# Shaping a nanobody against a DUF982 protein

The target is a DUF982 domain-containing protein from Nitrobacteraceae, and the sequence here may be just one domain of it. The site is a helical surface that mixes hydrophobic, polar and charged side chains.

Target sequence: MGQMQRFEETEASTFTPVSLGYRQMASSLGKKASMSSDPREIRDLLDLAKSWLLLAENEELMASEARSMSARF

Starting nanobody: EVQLVESGGGLVQTGDSLRLSCAASGSLSSLYMMAWFRQAPGKQRELVARVHRIDDTYYADFAKVRFTISRDTAKQTVYLQMSSLRPEDTAVYYCAVVQGNNLYWGQGTQVTVSS

The predicted pose of the binder on its target:
Amino acid sequence: MGQMQRFEETEASTFTPVSLGYRQMASSLGKKASMSSDPREIRDLLDLAKSWLLLAENEELMASEARSMSARF
Amino acid sequence: EVQLVESGGGLVQTGDSLRLSCAASGSLSSLYMMAWFRQAPGKQRELVARVHRIDDTYYADFAKVRFTISRDTAKQTVYLQMSSLRPEDTAVYYCAVVQGNNLYWGQGTQVTVSS
Repeated sequence: MGQMQRFEETEASTFTPVSLGYRQMASSLGKKASMSSDPREIRDLLDLAKSWLLLAENEELMASEARSMSARF
Repeated sequence: EVQLVESGGGLVQTGDSLRLSCAASGSLSSLYMMAWFRQAPGKQRELVARVHRIDDTYYADFAKVRFTISRDTAKQTVYLQMSSLRPEDTAVYYCAVVQGNNLYWGQGTQVTVSS
């Protein structure tokens, strides 16, 4: 049985070296998309970038939850 | 809503191979990406490999040589072929998928590699 995690754009996040790496991958794809004139290529590159951003946000959420747990003692 | 079922884990010896499978079911429109993560005891969950619906693949450095991700789009199933397994590969392996704006996780399958 799987678990679902919904990303919320207003959640506080804690950047980590891993999540920053994912965000850099997304940024590189966004740059490639901005240089393209092919609508299908632009869509595909942005879809791929979005998947990296979702992975980054997941990593950051887990880091934020670990920090909150530590603060509670 | 997406449901994920992993299988293929088990106890093996150093040098063995294993093939993990993850089948996705439920509402599968807009399924963008399928991936494998792993979590060893006391460590954070880490990406092993992913495949995007445009057939773009990515591997973590530790996985590039020994692991292969693949998928069967008709079955909405992702595989992880692991070879030359080492004790440090011991972990719970999780399937993950992205659909719409959501990341879904499987329950995990244990892989244990004895020395």

Every structure and binding outcome here comes from computer prediction, not from measurement. Residues are numbered sequentially along each chain, without an antibody numbering scheme. All mutations are in the binder, and each step is compared with the baseline, the best design up to that point.

## Step 1

Problem: In CDR3, Leu103 rests against target Phe7 and Asn58 and shares a backbone hydrogen bond with target Gln5. Tyr104 meets target Met4. How does L103Q + Y104W stack up against the baseline on predicted binding?

Solution: Behind it, so we keep the starting design. The variant has no reliable placement on the target. Polar glutamine may suit leucine's niche poorly, though the bulkier tryptophan could also matter.

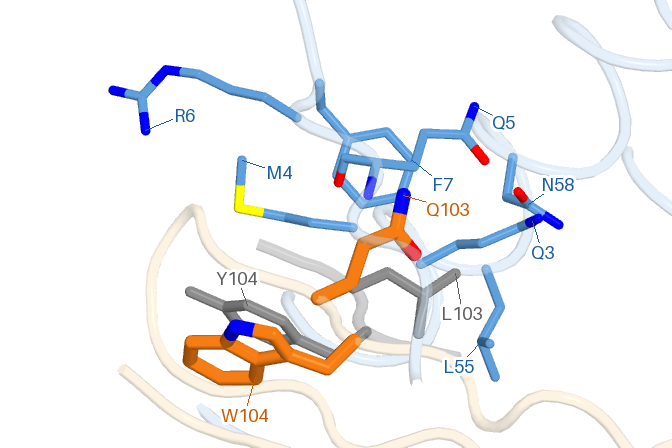
L103Q + Y104W is laid onto the earlier pose near target Met4, Phe7 and Asn58, with old side chains gray, new ones orange and target residues blue. Only one of the repeated predictions is pictured each time, with dashes for its possible hydrogen bonds; the text counts only contacts that most of the models share.

## Step 2

Problem: Tyr32 in CDR1 grazes target Asp47, and Val98 in CDR3 leans on target Leu54. Should we expect Y32Q + V98I to bind less or more avidly than the baseline?

Solution: More avidly, by prediction, and both mutations carry forward. Gln32 still only grazes Asp47. Ile98 keeps Leu54 and reaches target Ser51, which binder Met33 gives up. Isoleucine's extra carbon plausibly improves the fit, although the pair is not separated.

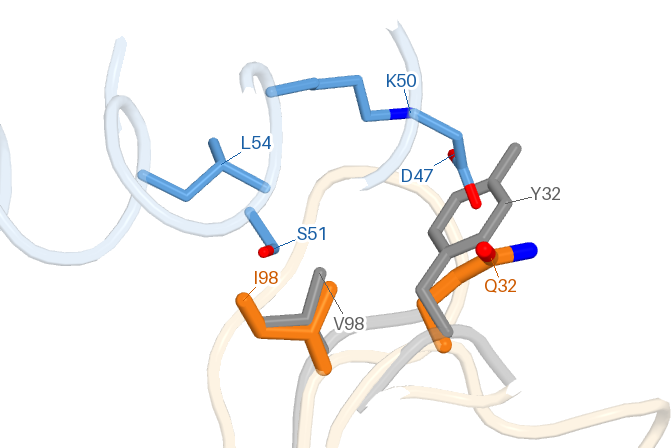
Y32Q + V98I is shown with target Asp47, Ser51 and Leu54.

## Step 3

Problem: Arg50 in CDR2 lies against target Trp52, and Gly100 in CDR3 brushes target Leu54. Determine whether predicted binding rises after R50M + G100E.

Solution: Yes, it rises, and this becomes the baseline. Met50 keeps the Trp52 contact, while Glu100 finds no lasting partner. Methionine may cover the aromatic ring without the cost of burying a charge.

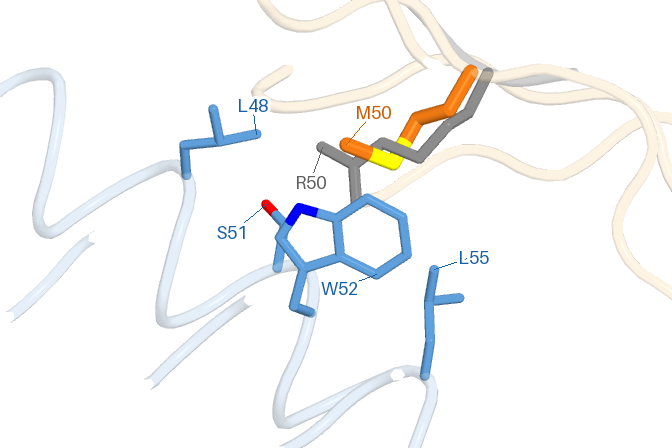
R50M is shown beside target Leu48, Trp52 and Leu55.

## Step 4

Problem: In CDR2, Ile54 contacts target Asp44, and Tyr58 spans target Met25 and Trp52. Is predicted binding enhanced by I54V + Y58L?

Solution: No, it is greatly diminished, and the baseline stays. Val54 hardly reaches Asp44, Leu58 retains only Trp52, and binder Leu47 loses target Tyr22. The interface thins, but these losses alone need not explain so large a fall.

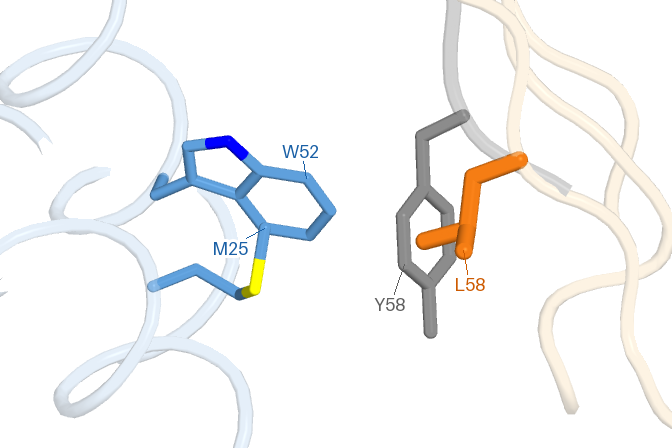
Y58L is shown with target Met25 and Trp52.

## Step 5

Problem: Met50 and Tyr58 both meet target Trp52, with Tyr58 also on target Met25. Arg53 in CDR2 forms salt bridges to target Asp44 and Asp47, and Asn101 in CDR3 touches target Lys50. Does M50F + R53Y + Y58L + N101V cost us any predicted binding?

Solution: Yes, a great deal, so we discard it. The complex cannot be modelled with confidence, and with so many simultaneous mutations we cannot assign a cause.

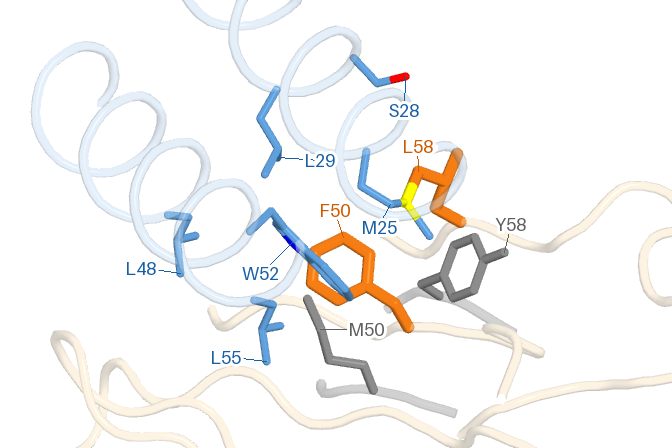
M50F + Y58L is shown near target Met25, Leu48 and Trp52.

## Step 6

Problem: Tyr58 covers target Met25 and Trp52, while Leu103 now sits against target Leu55 and Asn58. Where does Y58W + L103F stand against the baseline on predicted binding?

Solution: Behind it, and neither mutation stays. Trp58 keeps the same partners, and Phe103 even adds target Leu54. The contacts do not explain the decline, though larger rings may fit less comfortably.

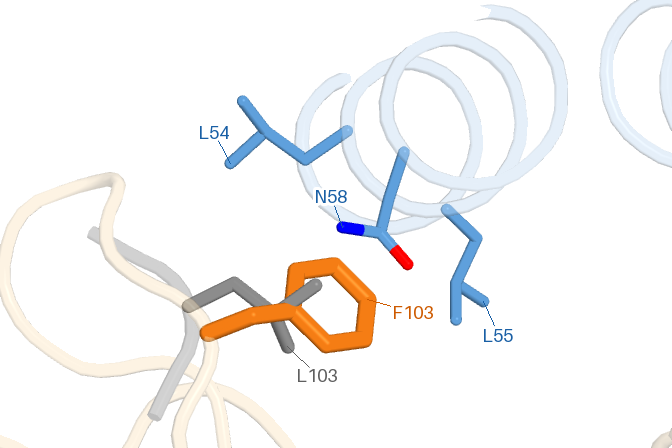
L103F is shown with target Leu54, Leu55 and Asn58.

## Step 7

Problem: His52 in CDR2 nestles against target Asp47 and Leu48, and Asn101 touches target Lys50. Is H52F + N101D expected to bind less or more avidly?

Solution: Far less avidly in the model, so the baseline holds. No dependable arrangement emerges. Phenylalanine lacks histidine's polar nitrogens, and the new aspartate might be repelled by Asp47; either could contribute.

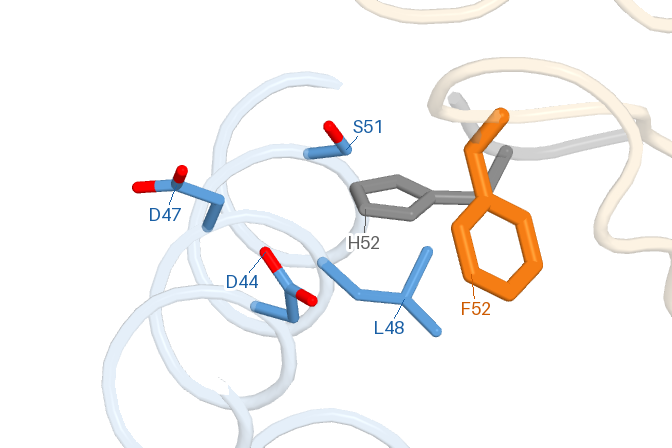
H52F is shown among target Asp47, Leu48 and Ser51.

## Step 8

Problem: Gln32 skims target Asp47 and Ser51, and Asp56 in CDR2 touches target Leu48. Glu100 has no regular partner, and Asn101 meets target Lys50. Determine whether predicted binding rises after Q32K + D56T + E100G + N101W.

Solution: Yes, it rises, and all four carry forward. Lys32 forms a salt bridge with Asp47, and Trp101 lies across Asp47 and Lys50. Thr56 keeps Leu48, while the restored Gly100 stays free. Binder Arg53 also settles against Asp47, and binder Ile54 against Leu48. Charge pairing, a broad ring and fewer acidic groups facing an acidic patch may all help.

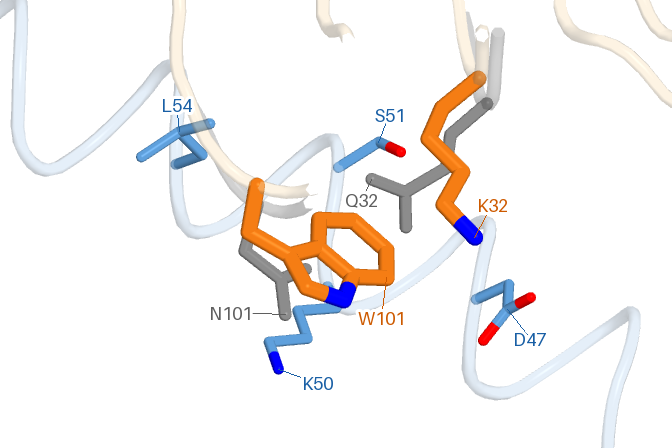
Q32K + N101W is shown with target Asp47, Lys50, Ser51 and Leu54.

## Step 9

Problem: Ser30 in CDR1 makes no persistent contact, and Asn102 in CDR3 just brushes target Leu54. Is predicted binding enhanced by S30D + N102K?

Solution: No, it is essentially unaltered, and we keep the baseline. Neither new side chain engages the target, so both charges probably face solvent.

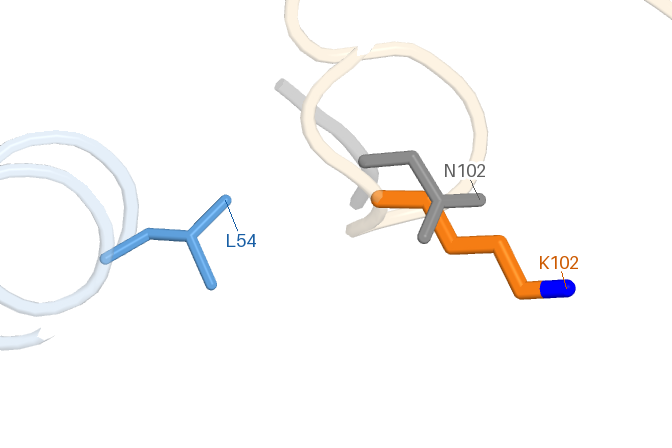
N102K is shown near target Leu54.

## Step 10

Problem: Asn102 lies at the edge of target Leu54, and Leu103 rests on target Leu55 and Asn58. Does N102R + L103R cost us any predicted binding?

Solution: Yes, much is lost, and the baseline stands. The binder's placement becomes uncertain. Since position 102 accepted a positive charge in step 9, suspicion falls on Arg103, a charge placed beside hydrophobic Leu55.

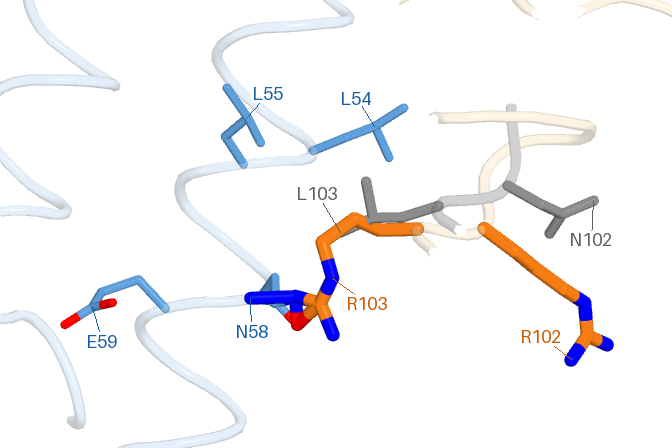
N102R + L103R is shown with target Leu54, Leu55, Asn58 and Glu59.

## Step 11

Problem: Arg53 pairs with target Asp44 and Asp47 but also sits near the like charge of target Arg43. Tyr58 covers target Met25 and Trp52. How does R53G + Y58I stack up against the baseline on predicted binding?

Solution: Ahead of it, making this the new baseline. Gly53 leaves the interface, and Ile58 contacts target Leu48 and Trp52. Binder Gln44 gains target Val18, binder His52 gains target Ser51, and binder Trp105 hydrogen-bonds to target Asn58. Meanwhile binder Leu47 loses target Tyr22, and binder Ile54 loses Asp44 and Leu48.

Relief from Arg43 and a compact branched side chain may let the binder reseat. Several of these losses also occurred in step 4, so those contacts appear dispensable here.

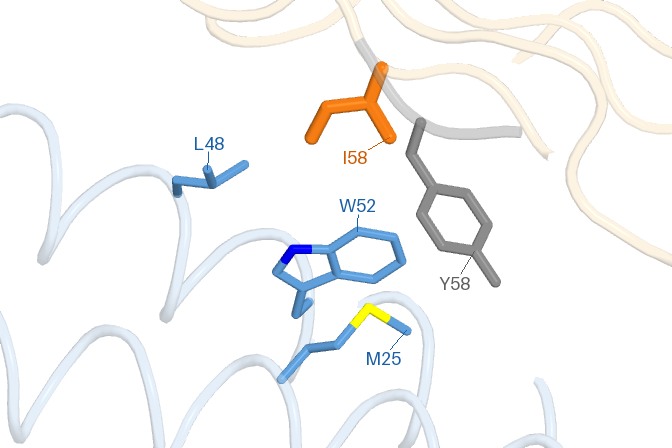
Y58I is shown with target Met25, Leu48 and Trp52.

## Step 12

Problem: Ile98 fits against target Ser51 and Leu54, and Leu103 against target Leu55 and Asn58. Should I98M + L103D bind less or more avidly, by prediction?

Solution: Far less avidly in the model, so we drop it. No trustworthy complex results. Aspartate beside Leu55 probably pays for shedding water, and flexible methionine may fit less snugly than isoleucine.

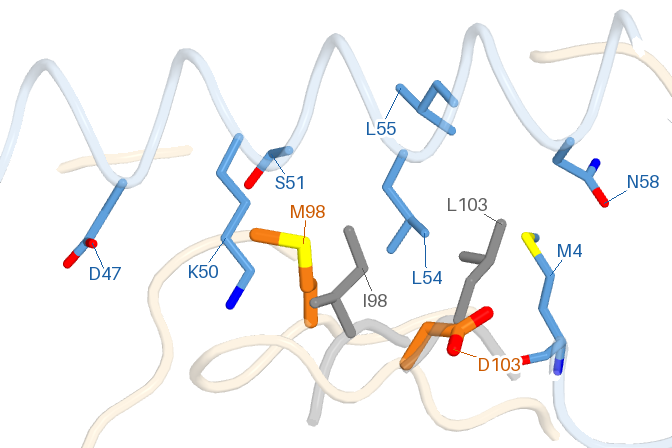
I98M + L103D is shown near target Ser51, Leu54, Leu55 and Asn58.

## Step 13

Problem: Trp101 now stretches over target Asp47, Lys50, Ser51 and Leu54, while Leu103 holds target Leu55 and Asn58. Determine whether predicted binding rises after W101Y + L103F.

Solution: No, it falls steeply, and the baseline stays. Tyr101 keeps only Lys50, and Phe103 only Leu55. Binder Lys32 loses its salt bridge, and binder Trp105 no longer rests against Asn58. Tyrosine seems too small to replace tryptophan, although Phe103 also appeared in the setback of step 6.

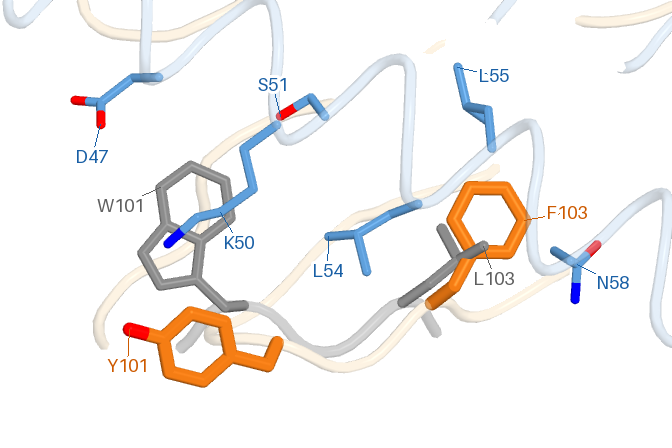
W101Y + L103F is shown along target Asp47, Lys50, Leu55 and Asn58.

## Step 14

Problem: Lys32 pairs with target Asp47, and Met33 in CDR1 grazes target Leu55. His52 contacts target Asp47 and Leu48 and hydrogen-bonds to target Ser51. Trp101 covers target Asp47, Lys50, Ser51 and Leu54. Is predicted binding enhanced by K32Y + M33L + H52I + W101D?

Solution: No, it is sharply diminished, and nothing carries forward. The docking is unreliable, plausibly because the salt bridge, hydrogen bond and large ring are all removed together.

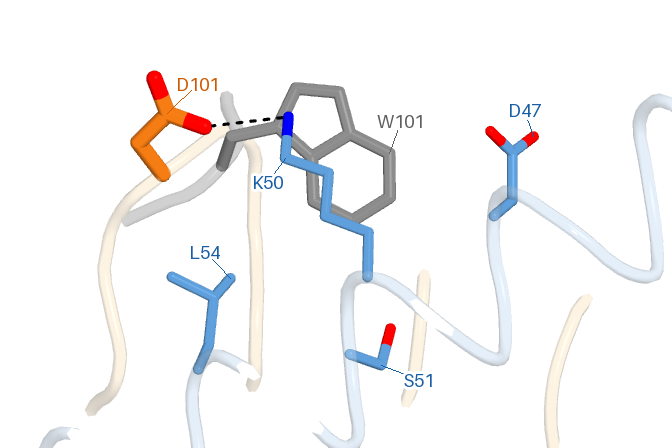
W101D is shown near target Asp47, Lys50, Ser51 and Leu54.

## Step 15

Problem: Ile98 meets target Ser51 and Leu54, and Leu103 meets target Leu55 and Asn58. Does I98L + L103S cost us any predicted binding?

Solution: Yes, a large amount, so the baseline remains. Leu98 adds Leu55, but Ser103 retains only Asn58. Binder Phe37 shifts from Leu55 to target Tyr22 and Trp52, binder Gln44 loses target Val18, and binder Trp101 loses target Asp47. Serine may leave a gap that unsettles the wider interface, with leucine's different branching possibly contributing.

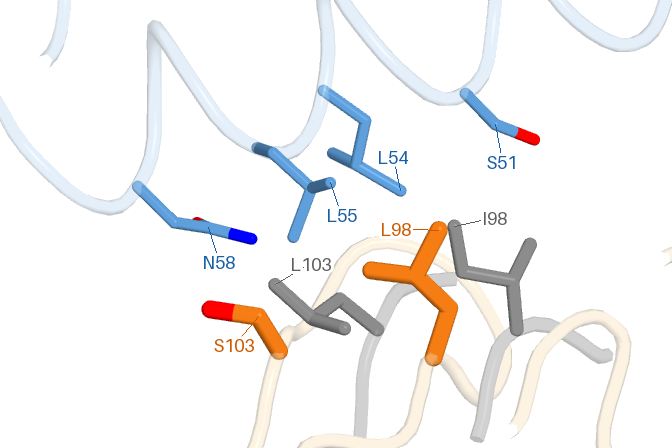
I98L + L103S is shown with target Ser51, Leu54, Leu55 and Asn58.

## Step 16

Problem: Thr56 only skims target Leu48, whereas Trp101 covers target Asp47, Lys50, Ser51 and Leu54. How does T56N + W101D compare with the baseline on predicted binding?

Solution: Far behind it, and we set it aside. Asn56 drifts out of contact. Asp101 gains a salt bridge to Lys50 but touches nothing else, and binder His52 loses Asp47 and Ser51, hydrogen bond included. An exposed charge pair apparently cannot replace the surface that tryptophan buries.

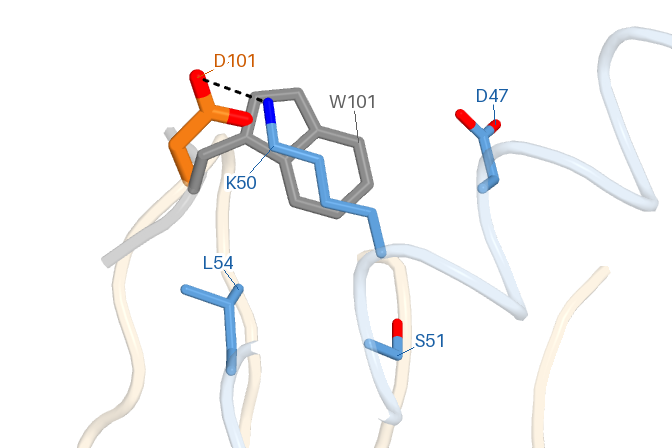
W101D is shown with target Lys50 and neighbouring Asp47, Ser51 and Leu54.

## Step 17

Problem: His52 sits among target Asp47, Leu48 and Ser51, hydrogen-bonding to the serine. Ile98 meets Ser51 and target Leu54. Is H52Q + I98N expected to bind less or more avidly?

Solution: Far less avidly, by prediction, leaving the baseline unchanged. The model finds no convincing placement. Glutamine can hydrogen-bond but lacks histidine's flat ring, and polar asparagine probably suits Leu54 poorly.

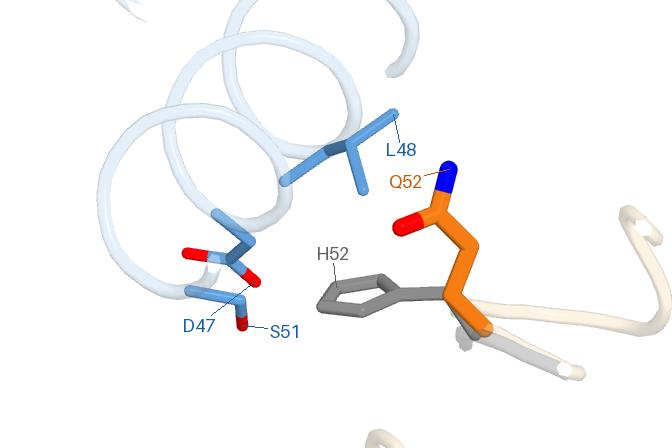
H52Q is laid onto the earlier pose beside target Asp47, Leu48 and Ser51.

## Step 18

Problem: Met50 touches target Trp52, and His52 touches target Asp47, Leu48 and Ser51. Ile98 meets target Ser51 and Leu54, and Leu103 meets target Leu55 and Asn58. Determine whether predicted binding rises after M50E + H52F + I98P + L103V.

Solution: No, it falls heavily, and the baseline stays. The binding geometry is unresolved. A charge against Trp52, a lost hydrogen bond, a proline-constrained backbone and a shorter side chain at 103 are all possible causes.

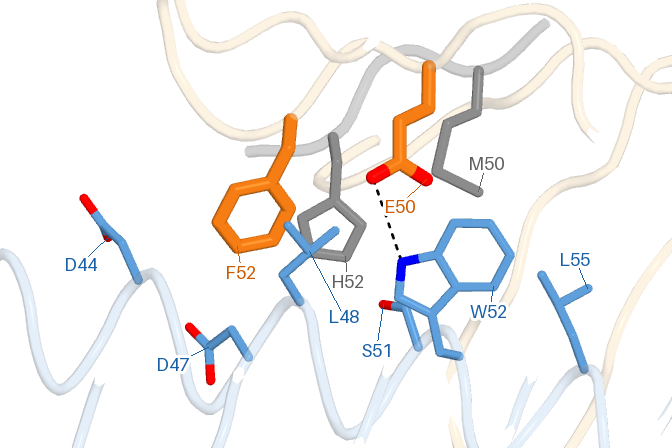
M50E + H52F is shown near target Asp47, Leu48, Ser51 and Trp52.

## What this target wants

The best design comes from step 11 and differs from the start by Y32K + R50M + R53G + D56T + Y58I + V98I + N101W. It is predicted to bind far better than the start, with a confidently modelled interface.

Final nanobody: EVQLVESGGGLVQTGDSLRLSCAASGSLSSLKMMAWFRQAPGKQRELVAMVHGIDTTIYADFAKVRFTISRDTAKQTVYLQMSSLRPEDTAVYYCAVIQGWNLYWGQGTQVTVSS

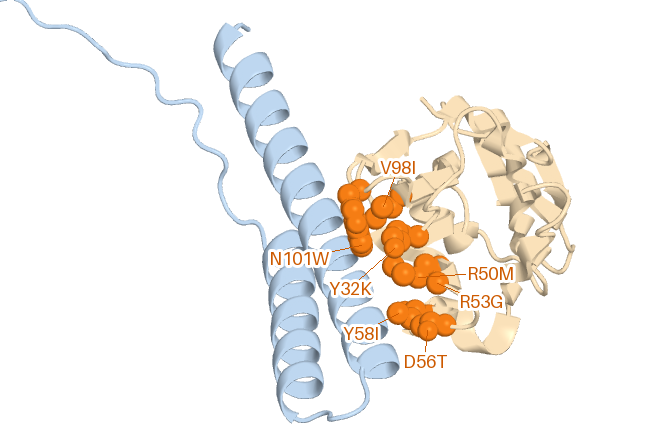
The final complex shows the target in pale blue and the binder in pale orange, with side chains that differ from the start as orange spheres.

The predictions favor a largely hydrophobic cover over the target helix running from Asp47 to Asn58. Binder Met50 and Ile58, with framework Leu47, gather around target Trp52. In CDR3, branched Ile98 fits target Ser51 and Leu54, broad Trp101 spans target Asp47 through Leu54, and Leu103 covers target Leu55 and Asn58.

A few polar contacts complete the fit: binder Lys32 with target Asp47, binder His52 with target Ser51, and binder Trp105 with target Asn58. Framework Phe37 and Gln44 add contacts to target Leu55 and Val18, respectively. Binder positions 30 and 102 appear to tolerate charge, and position 53 can do without its salt bridges.

The predictions argue against replacing binder His52 or Leu103, exchanging Ile98 even for a similar side chain, or shrinking Trp101. Because mutations always came in groups, these preferences are inferences. Across them, the modelled complexes favor close fit and well-placed coverage over added bulk or an extra salt bridge won at the expense of packing.